The target, an SRPBCC domain-containing protein from Alphaproteobacteria: MASRTDPGRLQDDELLIVRTFEAPVALVFRVWQVRDHMIRWLGPKDFTCTHLEMDFRPGGKWRACIASANHGTYWMRGEYREIEPNSRIVYTFLWEDGDDQPGIETLVTVTLAEKQGKTVQSFHQAPFLSVESRDGHVGGWSECFERERTYAERLAREGNWDA

The starting design, a 68-residue minibinder: SLEEDLEIILIILSAAYGYPKDAGNLFSKDNPEDVEYVKSMSKEELKEIIEKYMDDPEEFLEDYLKKR

In silico complex, binder last:
């Protein structure tokens, strides 16, 4: 068994974002799983996700476009690697264009756990080519997950899980 | 519940410790050694990790430590 002597240490080329949502884990998983949900929250606050296609299964491909009048239009794509219902989504991610490591493949691991009707979401992504790129992605994803929070928590309060 | 708290701690440890290539097998609620590792962590060790990655670490830790 490999040693886990430094479990709290992230490397400079990684990011980790943890959020707690006032929503059941099945709903939080569903907003990642269902294209018509995910397109509603994907992207930082000044962006709109204008295109999303996804084949939500191991080996399935996904591709998305986010656009902002102030920041431009960016395409991203990847492939799902692992999917455990209500628990775990692993997928590859790369930007197709732009100035922030275009064409550089990263791996995203989303894990979910439920406590007292709330969901803890962990989002890990690596590798980044620089601390600057990593920090920019932390900013963008943090805004994205606040949109996810608003969206998922509203669905939970309204009791309607349809897109 | 204690099981829910352990799972959350294990998720945070897996994300922080492992690199994604092997992420699925680093810390798991289904691995007794991983569960024992988390249970043996001191309050200080838990606080350090949780504070880095959670929005409300104080409430979580107080609840977990009461139940362990």
């Amino acid at each position: 068994m490999a040693s886990r002597t430094d479990p709290g240490r992230l490397q400079d080329d990684e990011l980790l974002i943890v959020r707690t949502f006032e929503a059941p884990v099945a709903l939080v998983f569903r907003v990642w799983q269902v294209r018509d949900h995910m397109i509603r929250w994907l992207g930082p606050k000044d962006f709109t996700c204008t295109h999303l296609e996804m084949d939500f299964r191991p080996g399935g491909k996904w591709r998305a476009c986010i656009a902002s009048a102030n920041h431009g239009t960016y395409w991203m794509r990847g492939e799902y690697r692992e999917i455990e219902p209500n628990s775990r989504i692993v997928y590859t991610f790369l930007w197709e264009d732009g100035d922030d490591q275009p064409g550089i493949e990263t791996l995203v691991t989303v894990t979910l756990a439920e406590k007292q009707g709330k969901t803890v979401q962990s989002f890990h992504q690596a590798p980044f080519l620089s601390v600057e790129s990593r920090d920019g992605h932390v900013g963008g994803w943090s805004e994205c997950f606040e949109r996810e929070r608003t969206y998922a928590e509203r669905l939970a309060r309204e009791g309607n899980w349809d897109a | 519940s204690l099981e829910e708290d352990l799972e959350i701690i294990l998720i945070i440890l897996s994300a922080a410790y492992g690199y994604p290539k092997d992420a699925g097998n680093l810390f798991s609620k289904d691995n007794p050694e991983d569960v024992e590792y988390v249970k043996s962590m001191s309050k200080e060790e838990l606080k350090e990790i949780i504070e880095k990655y959670m929005d409300d670490p104080e409430e979580f830790l107080e609840d977990y430590l009461k139940k362990r």

The site lay across the target's β-strands, where nonpolar L16, V18, A113 and V120 were accompanied by threonines and the basic R88 and K115. It also took in the target's N-terminal loop, including R4 and P7 to L10, the acidic D13 and E14, and a helix bearing R149. All structures and binding effects described here were predicted by computation, and none was measured in a laboratory.

## Trial 1: E4→W/I11→S/L26→A

Two edits fell in the binder's first helix and one in a loop. The old residues had no assignable contacts, since the starting design could not be placed reliably on the target. The variant scored below the start. Its placement was also uncertain, leaving the drop unexplained.

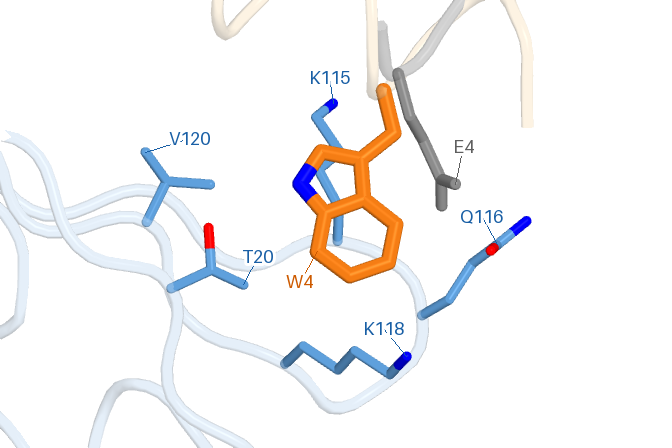
E4→W near target K115 and Q116, with the old binder laid onto the new pose (old side chain gray, new orange, target residues blue). In every panel, a dashed line is a polar contact in that particular model; only those that persist from model to model count as bonds in the text.

## Trial 2: L26→E

The starting design's loop leucine, with no known partner, became glutamate. Computed binding went up sharply, and the edit was kept. The binder now took a defined position, with E26 forming a salt bridge to target R88. That charge pair probably helped settle its orientation.

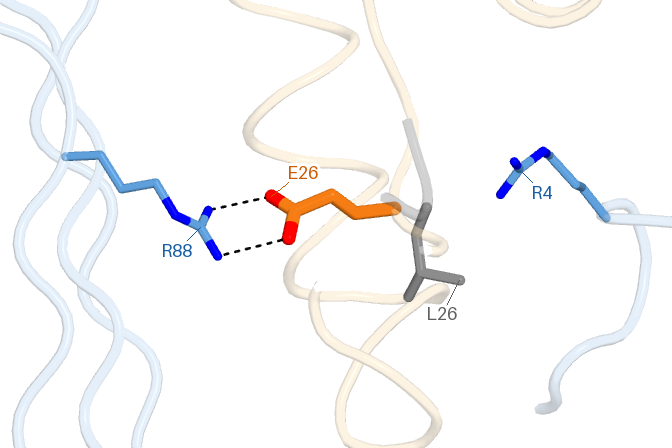
L26→E with target R4 and R88.

## Trial 3: A15→S/A16→R/E26→L

In the first helix, A15 lay against target L16, and A16 shared a backbone hydrogen bond with target L10; the third edit restored leucine in place of target R88's partner. The variant scored far below the best design so far and had no dependable placement. Losing the salt bridge may have contributed, but the edits were not separated.

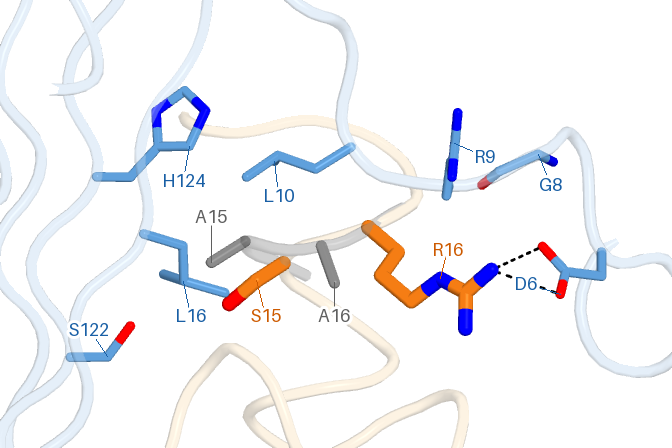
A15→S/A16→R near target G8, R9, L10 and L16.

## Trial 4: G24→E

This loop glycine made no lasting contact with the target. With glutamate there, computed binding went down steeply, and the binder's position became uncertain. Contacts offered no explanation, though the loop may have needed backbone angles that glycine adopts most easily.

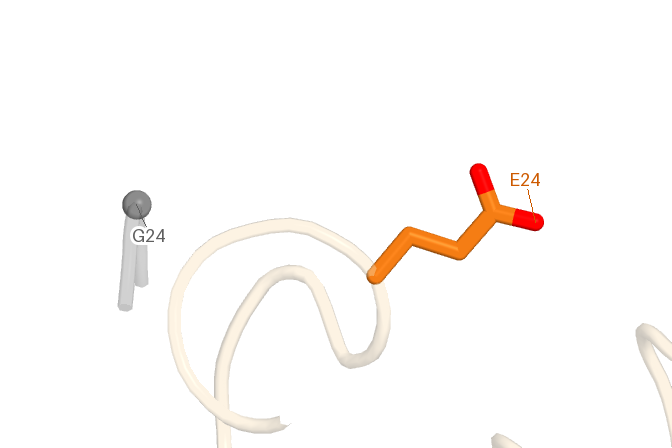
G24→E laid onto the earlier pose, with no target residue close enough to draw.

## Trial 5: P20→H/F27→D

Of these loop residues, P20 had no steady partner, while F27 rested against target R4. The pair of edits was expected to reduce affinity greatly. No reliable complex emerged, perhaps because the loop lost proline's rigidity, an aromatic face for the arginine, or both.

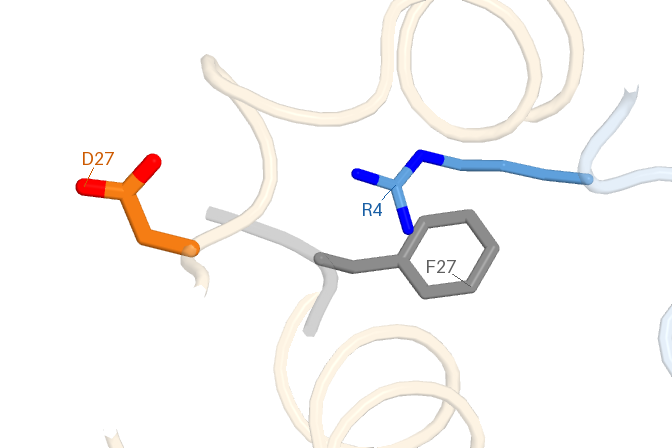
F27→D laid onto the earlier pose, beside target R4.

## Trial 6: I8→T

I8, in the first helix, nestled against target K115 and V120. Threonine scored far below isoleucine and left the binding mode unresolved. Being smaller and more polar, it probably covered the valine and the lysine's hydrocarbon stem poorly.

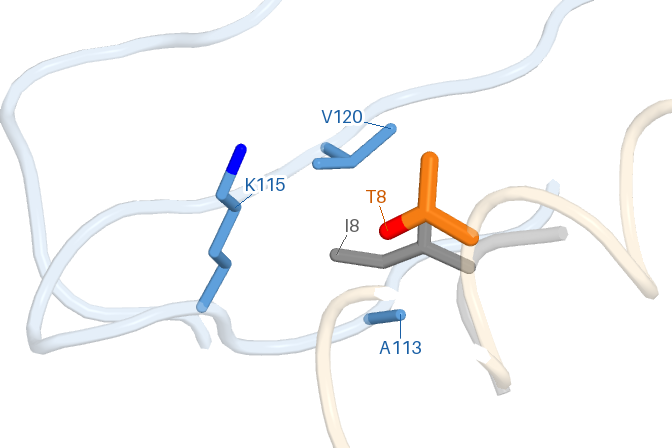
I8→T with target A113, K115 and V120.

## Trial 7: E4→Q

One helical turn earlier, E4 leaned on target K115. Computed binding was essentially unchanged by glutamine, and the edit was not kept. Q4 retained that contact and hydrogen-bonded to the backbone of target E114, while binder D55 lost its packing against target T20. The charge at position 4 thus seemed dispensable.

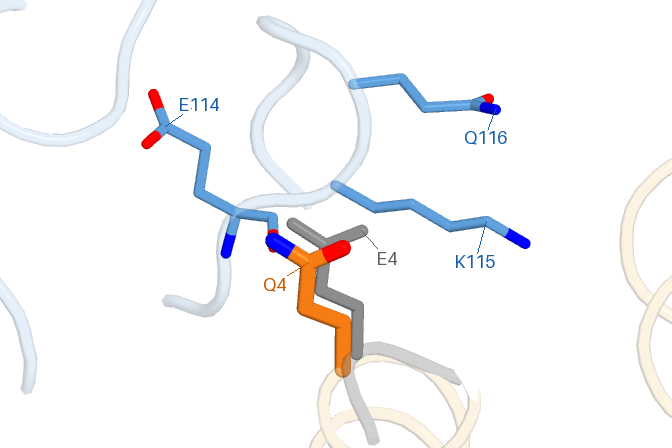
E4→Q with target E114, K115 and Q116.

## Trial 8: D55→N

Loop residue D55 touched target R19 and T20, hydrogen-bonded to the latter, and formed a salt bridge with target R149. Its neutral counterpart was expected to reduce affinity. N55 held no steady contact, and the binder shifted, bringing its I11 onto target V18 and its A15 off target L16. Since the two side chains are similar in shape, charge was the likely difference.

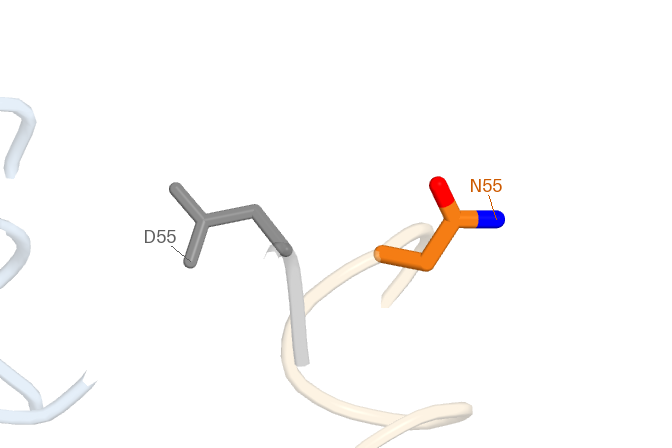
D55→N with the old binder laid onto the new pose and no target residue close enough to draw.

## Trial 9: A16→K

A16 met target L10 through a backbone hydrogen bond. Lysine sent computed binding far down, and the binder could no longer be placed with confidence. Such a bond requires close approach, which a long, positive side chain near target R9 may have prevented.

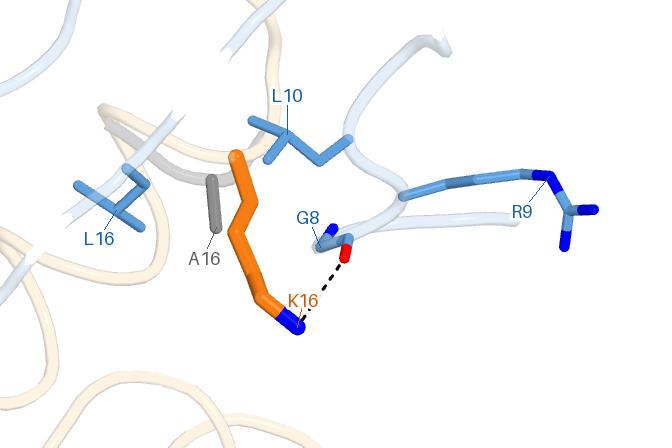
A16→K with target G8, R9, L10 and L16.

## Trial 10: Y19→W/M54→L

In separate binder loops, Y19 lay against target T109 and H124, and M54 grazed target V18, T20 and V120. This variant scored far below the best design so far, with no settled pose. The larger ring may have fitted poorly, although the branched leucine could also have been responsible.

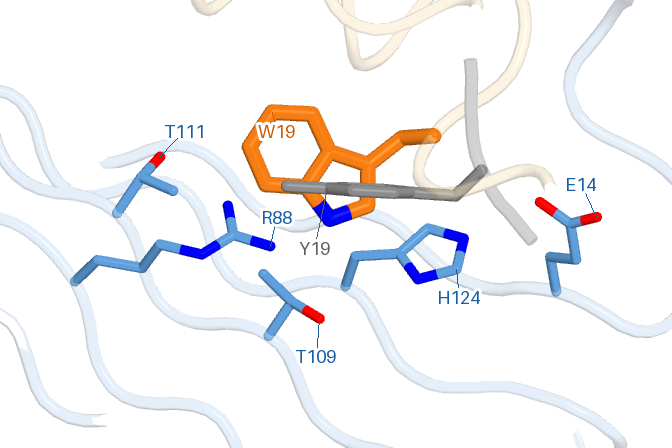
Y19→W near target T109, T111 and H124.

## Trial 11: D5→N/A23→L/D55→R

Binder D5 and D55 formed salt bridges with target K115 and R149, respectively; loop residue A23 had no regular partner. Together the edits were expected to reduce affinity severely. The pose became indeterminate, plausibly because both bridging acids were gone and the new arginine repelled target R149.

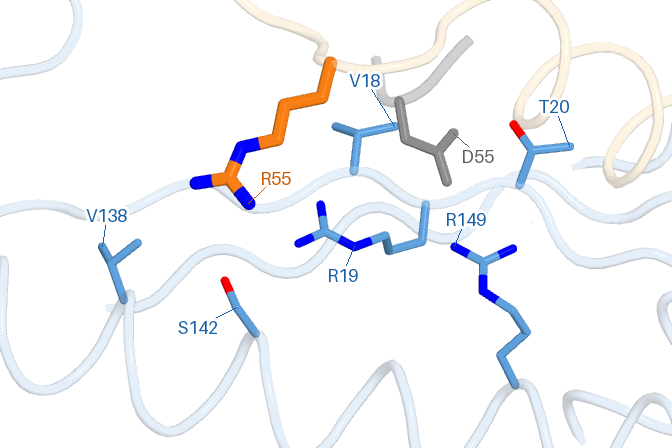
D55→R laid onto the earlier pose, near target R19, T20 and R149.

## Trial 12: D5→P

Here the first-helix aspartate that paired with target K115 was changed alone. Computed binding went down a long way, and no clear placement remained. Proline removes the charge and can also distort a helix, so either effect could have mattered.

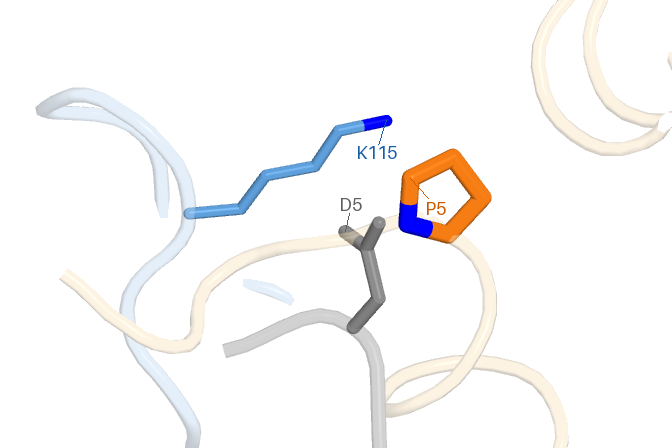
D5→P beside target K115.

## Trial 13: A16→Q/Y53→F

A16 supplied the backbone bond to target L10, while Y53, in the third helix, covered target L16 and V18. The result scored far below the best design so far. In a shifted pose, Q16 only brushed target G8 and R9, F53 met target V18 and V120, and binder D55 lost its bond to the target T20 backbone. Crowding at position 16 would fit the earlier trials, but the missing tyrosine hydroxyl was never tested alone.

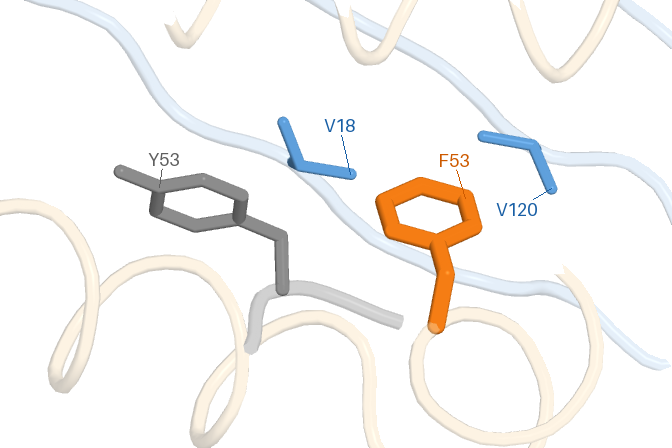
Y53→F with target V18 and V120, the old binder laid onto the new pose.

## Trial 14: F60→E

F60, in the fourth helix, made only glancing contact with target K115. Computed binding went down with glutamate. E60 touched target T20 and made a backbone hydrogen bond to target K115, but binder D55 lost contacts with target R19 and the T20 backbone, and binder E7 left target A113. The gains apparently did not repay those losses.

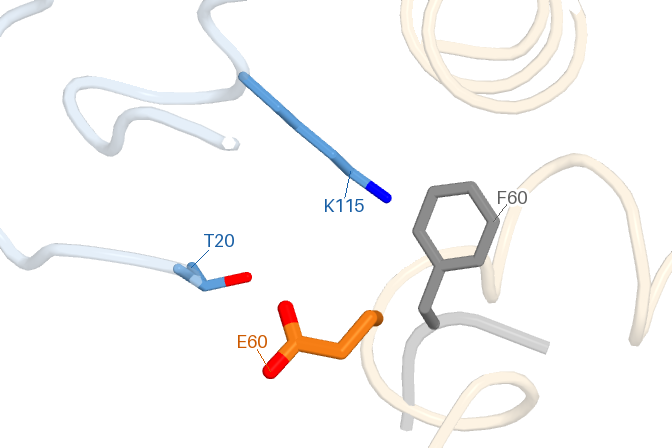
F60→E with target T20 and K115.

## Trial 15: A15→F/Y17→E

Near the end of the first helix, A15 touched target L16 and Y17 touched target P7. These edits were expected to reduce affinity substantially, and they yielded no trustworthy pose. Phenylalanine may have been too bulky for alanine's space, though an effect of the new acid could not be excluded.

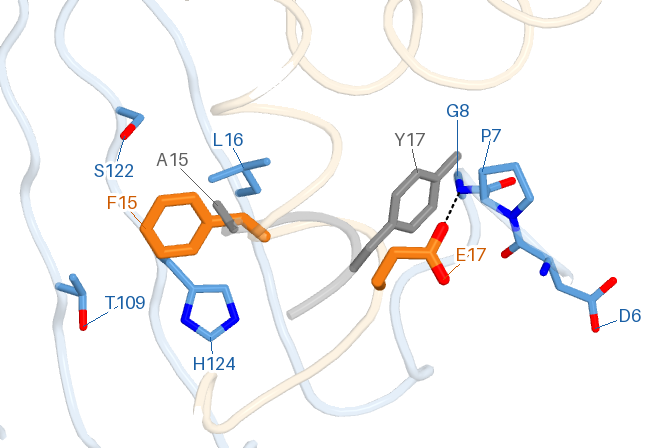
A15→F/Y17→E near target P7, L16 and H124.

## Trial 16: Y17→N/K21→R/A23→P

Y17 rested on target P7, whereas loop residues K21 and A23 had no stable contacts. The variant scored above the best design so far, and all three edits were carried forward.

N17 still touched target P7, and R21 formed salt bridges with target D13 and E14 while reaching target A126. P23 remained without a partner. Binder A16 gained a backbone bond to target R9, binder E26 exchanged its bridge to target R88 for a backbone bond to target R4, and binder Y19 left target T109 and H124. Arginine's new charge pairs were a plausible cause, but no edit was isolated.

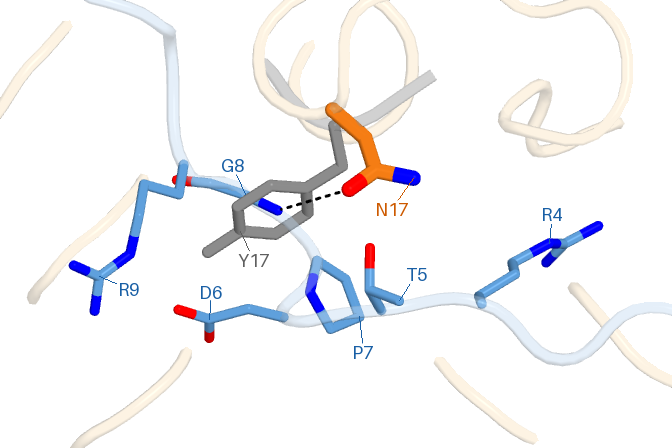
Y17→N beside the target segment from R4 to R9.

## Trial 17: K67→E

K67, in the fourth helix, sat near another positive residue, target K115. Reversing its charge was expected to enhance affinity, and the edit was retained. E67 found no steady partner, while binder D55 gained a backbone bond to target V18. Relief of repulsion was the likeliest reason.

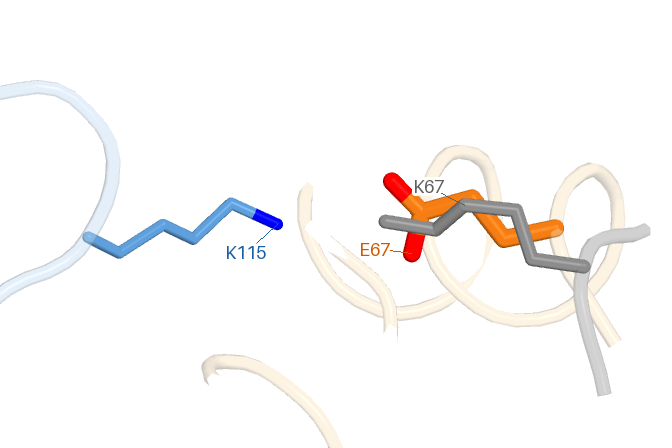
K67→E with target K115.

## Trial 18: P20→A

By now, loop residue P20 lay against target T109 and H124. Alanine scored below proline. A20 only skimmed those residues and target L107, and binder R21 lost its packing against target H124 and A126, although binder E26 regained target R88. Proline's ring probably supplied both contact surface and a firm loop shape.

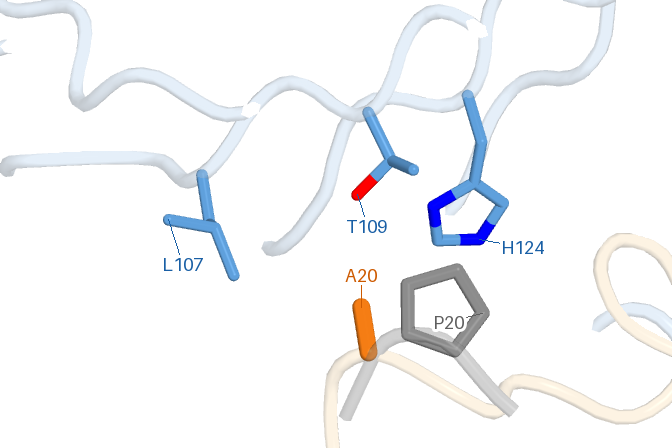
P20→A with target L107, T109 and H124.

## Trial 19: K47→L/R68→L

Neither K47, in the third helix, nor the terminal R68 consistently touched the target. With both as leucine, computed binding went up, and the edits were kept. The leucines made no steady contacts either, but binder E4 gained contacts with target E114 and Q116, binder I49 reached target G8, and binder P20 left target H124. The benefit appeared indirect, possibly from carrying less positive charge toward a site rich in basic residues.

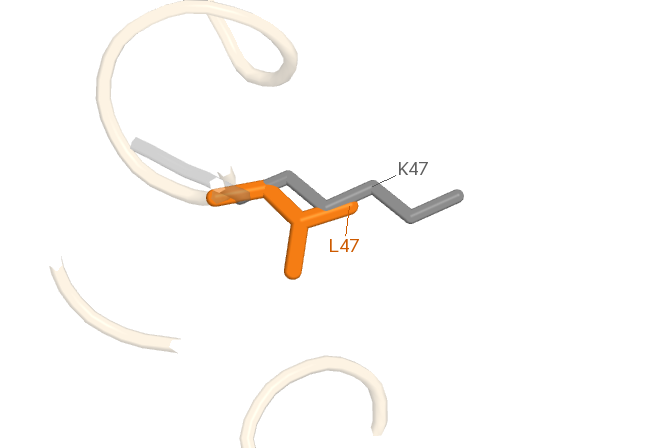
K47→L, with no target residue close enough to draw.

## The final design

The best design overall carried Y17→N/K21→R/A23→P/L26→E/K47→L/K67→E/R68→L. It scored far above the start and had a confidently predicted interface.

Its sequence: SLEEDLEIILIILSAANGYPRDPGNEFSKDNPEDVEYVKSMSKEELLEIIEKYMDDPEEFLEDYLKEL

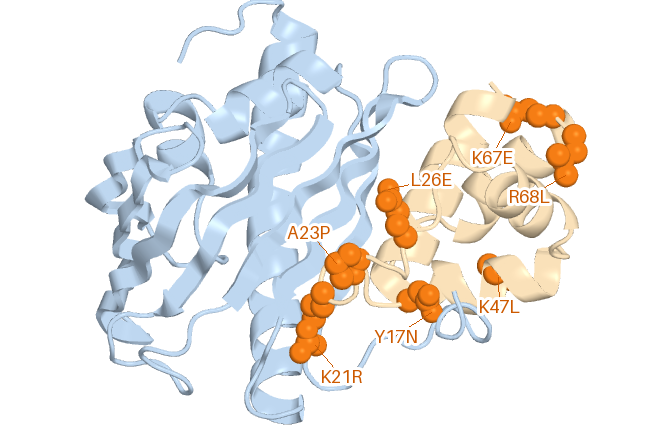
The whole final complex, with the target pale blue, the binder pale orange and side chains that differ from the start as orange spheres.

The predictions favored a nonpolar binder face against the target's strands: I8 on target A113 and V120, I11 on target T111, and I12, A15, Y53 and M54 over target L16 and V18. They also favored alanine at binder position 16, whose backbone bonded to target R9 and L10, along with glycine at 24 and proline at 20. Aromatic binder residues F27 and F60 lay against target R4 and K115, respectively.

Around that face, the preferred charges complemented the target: binder D5 and D63 for target K115, D55 for target R149, D34 for target R4, and R21 for target D13 and E14. Glutamate at binder position 26 brought the first defined pose, though its salt bridge did not persist.

The predictions argued against a small polar residue at binder position 8, long side chains at 16, proline at 5, loss of the acid at 55, and a lysine at 67 near target K115. Added acids were not favored everywhere, however, since glutamate at 24 or 60 lowered computed binding.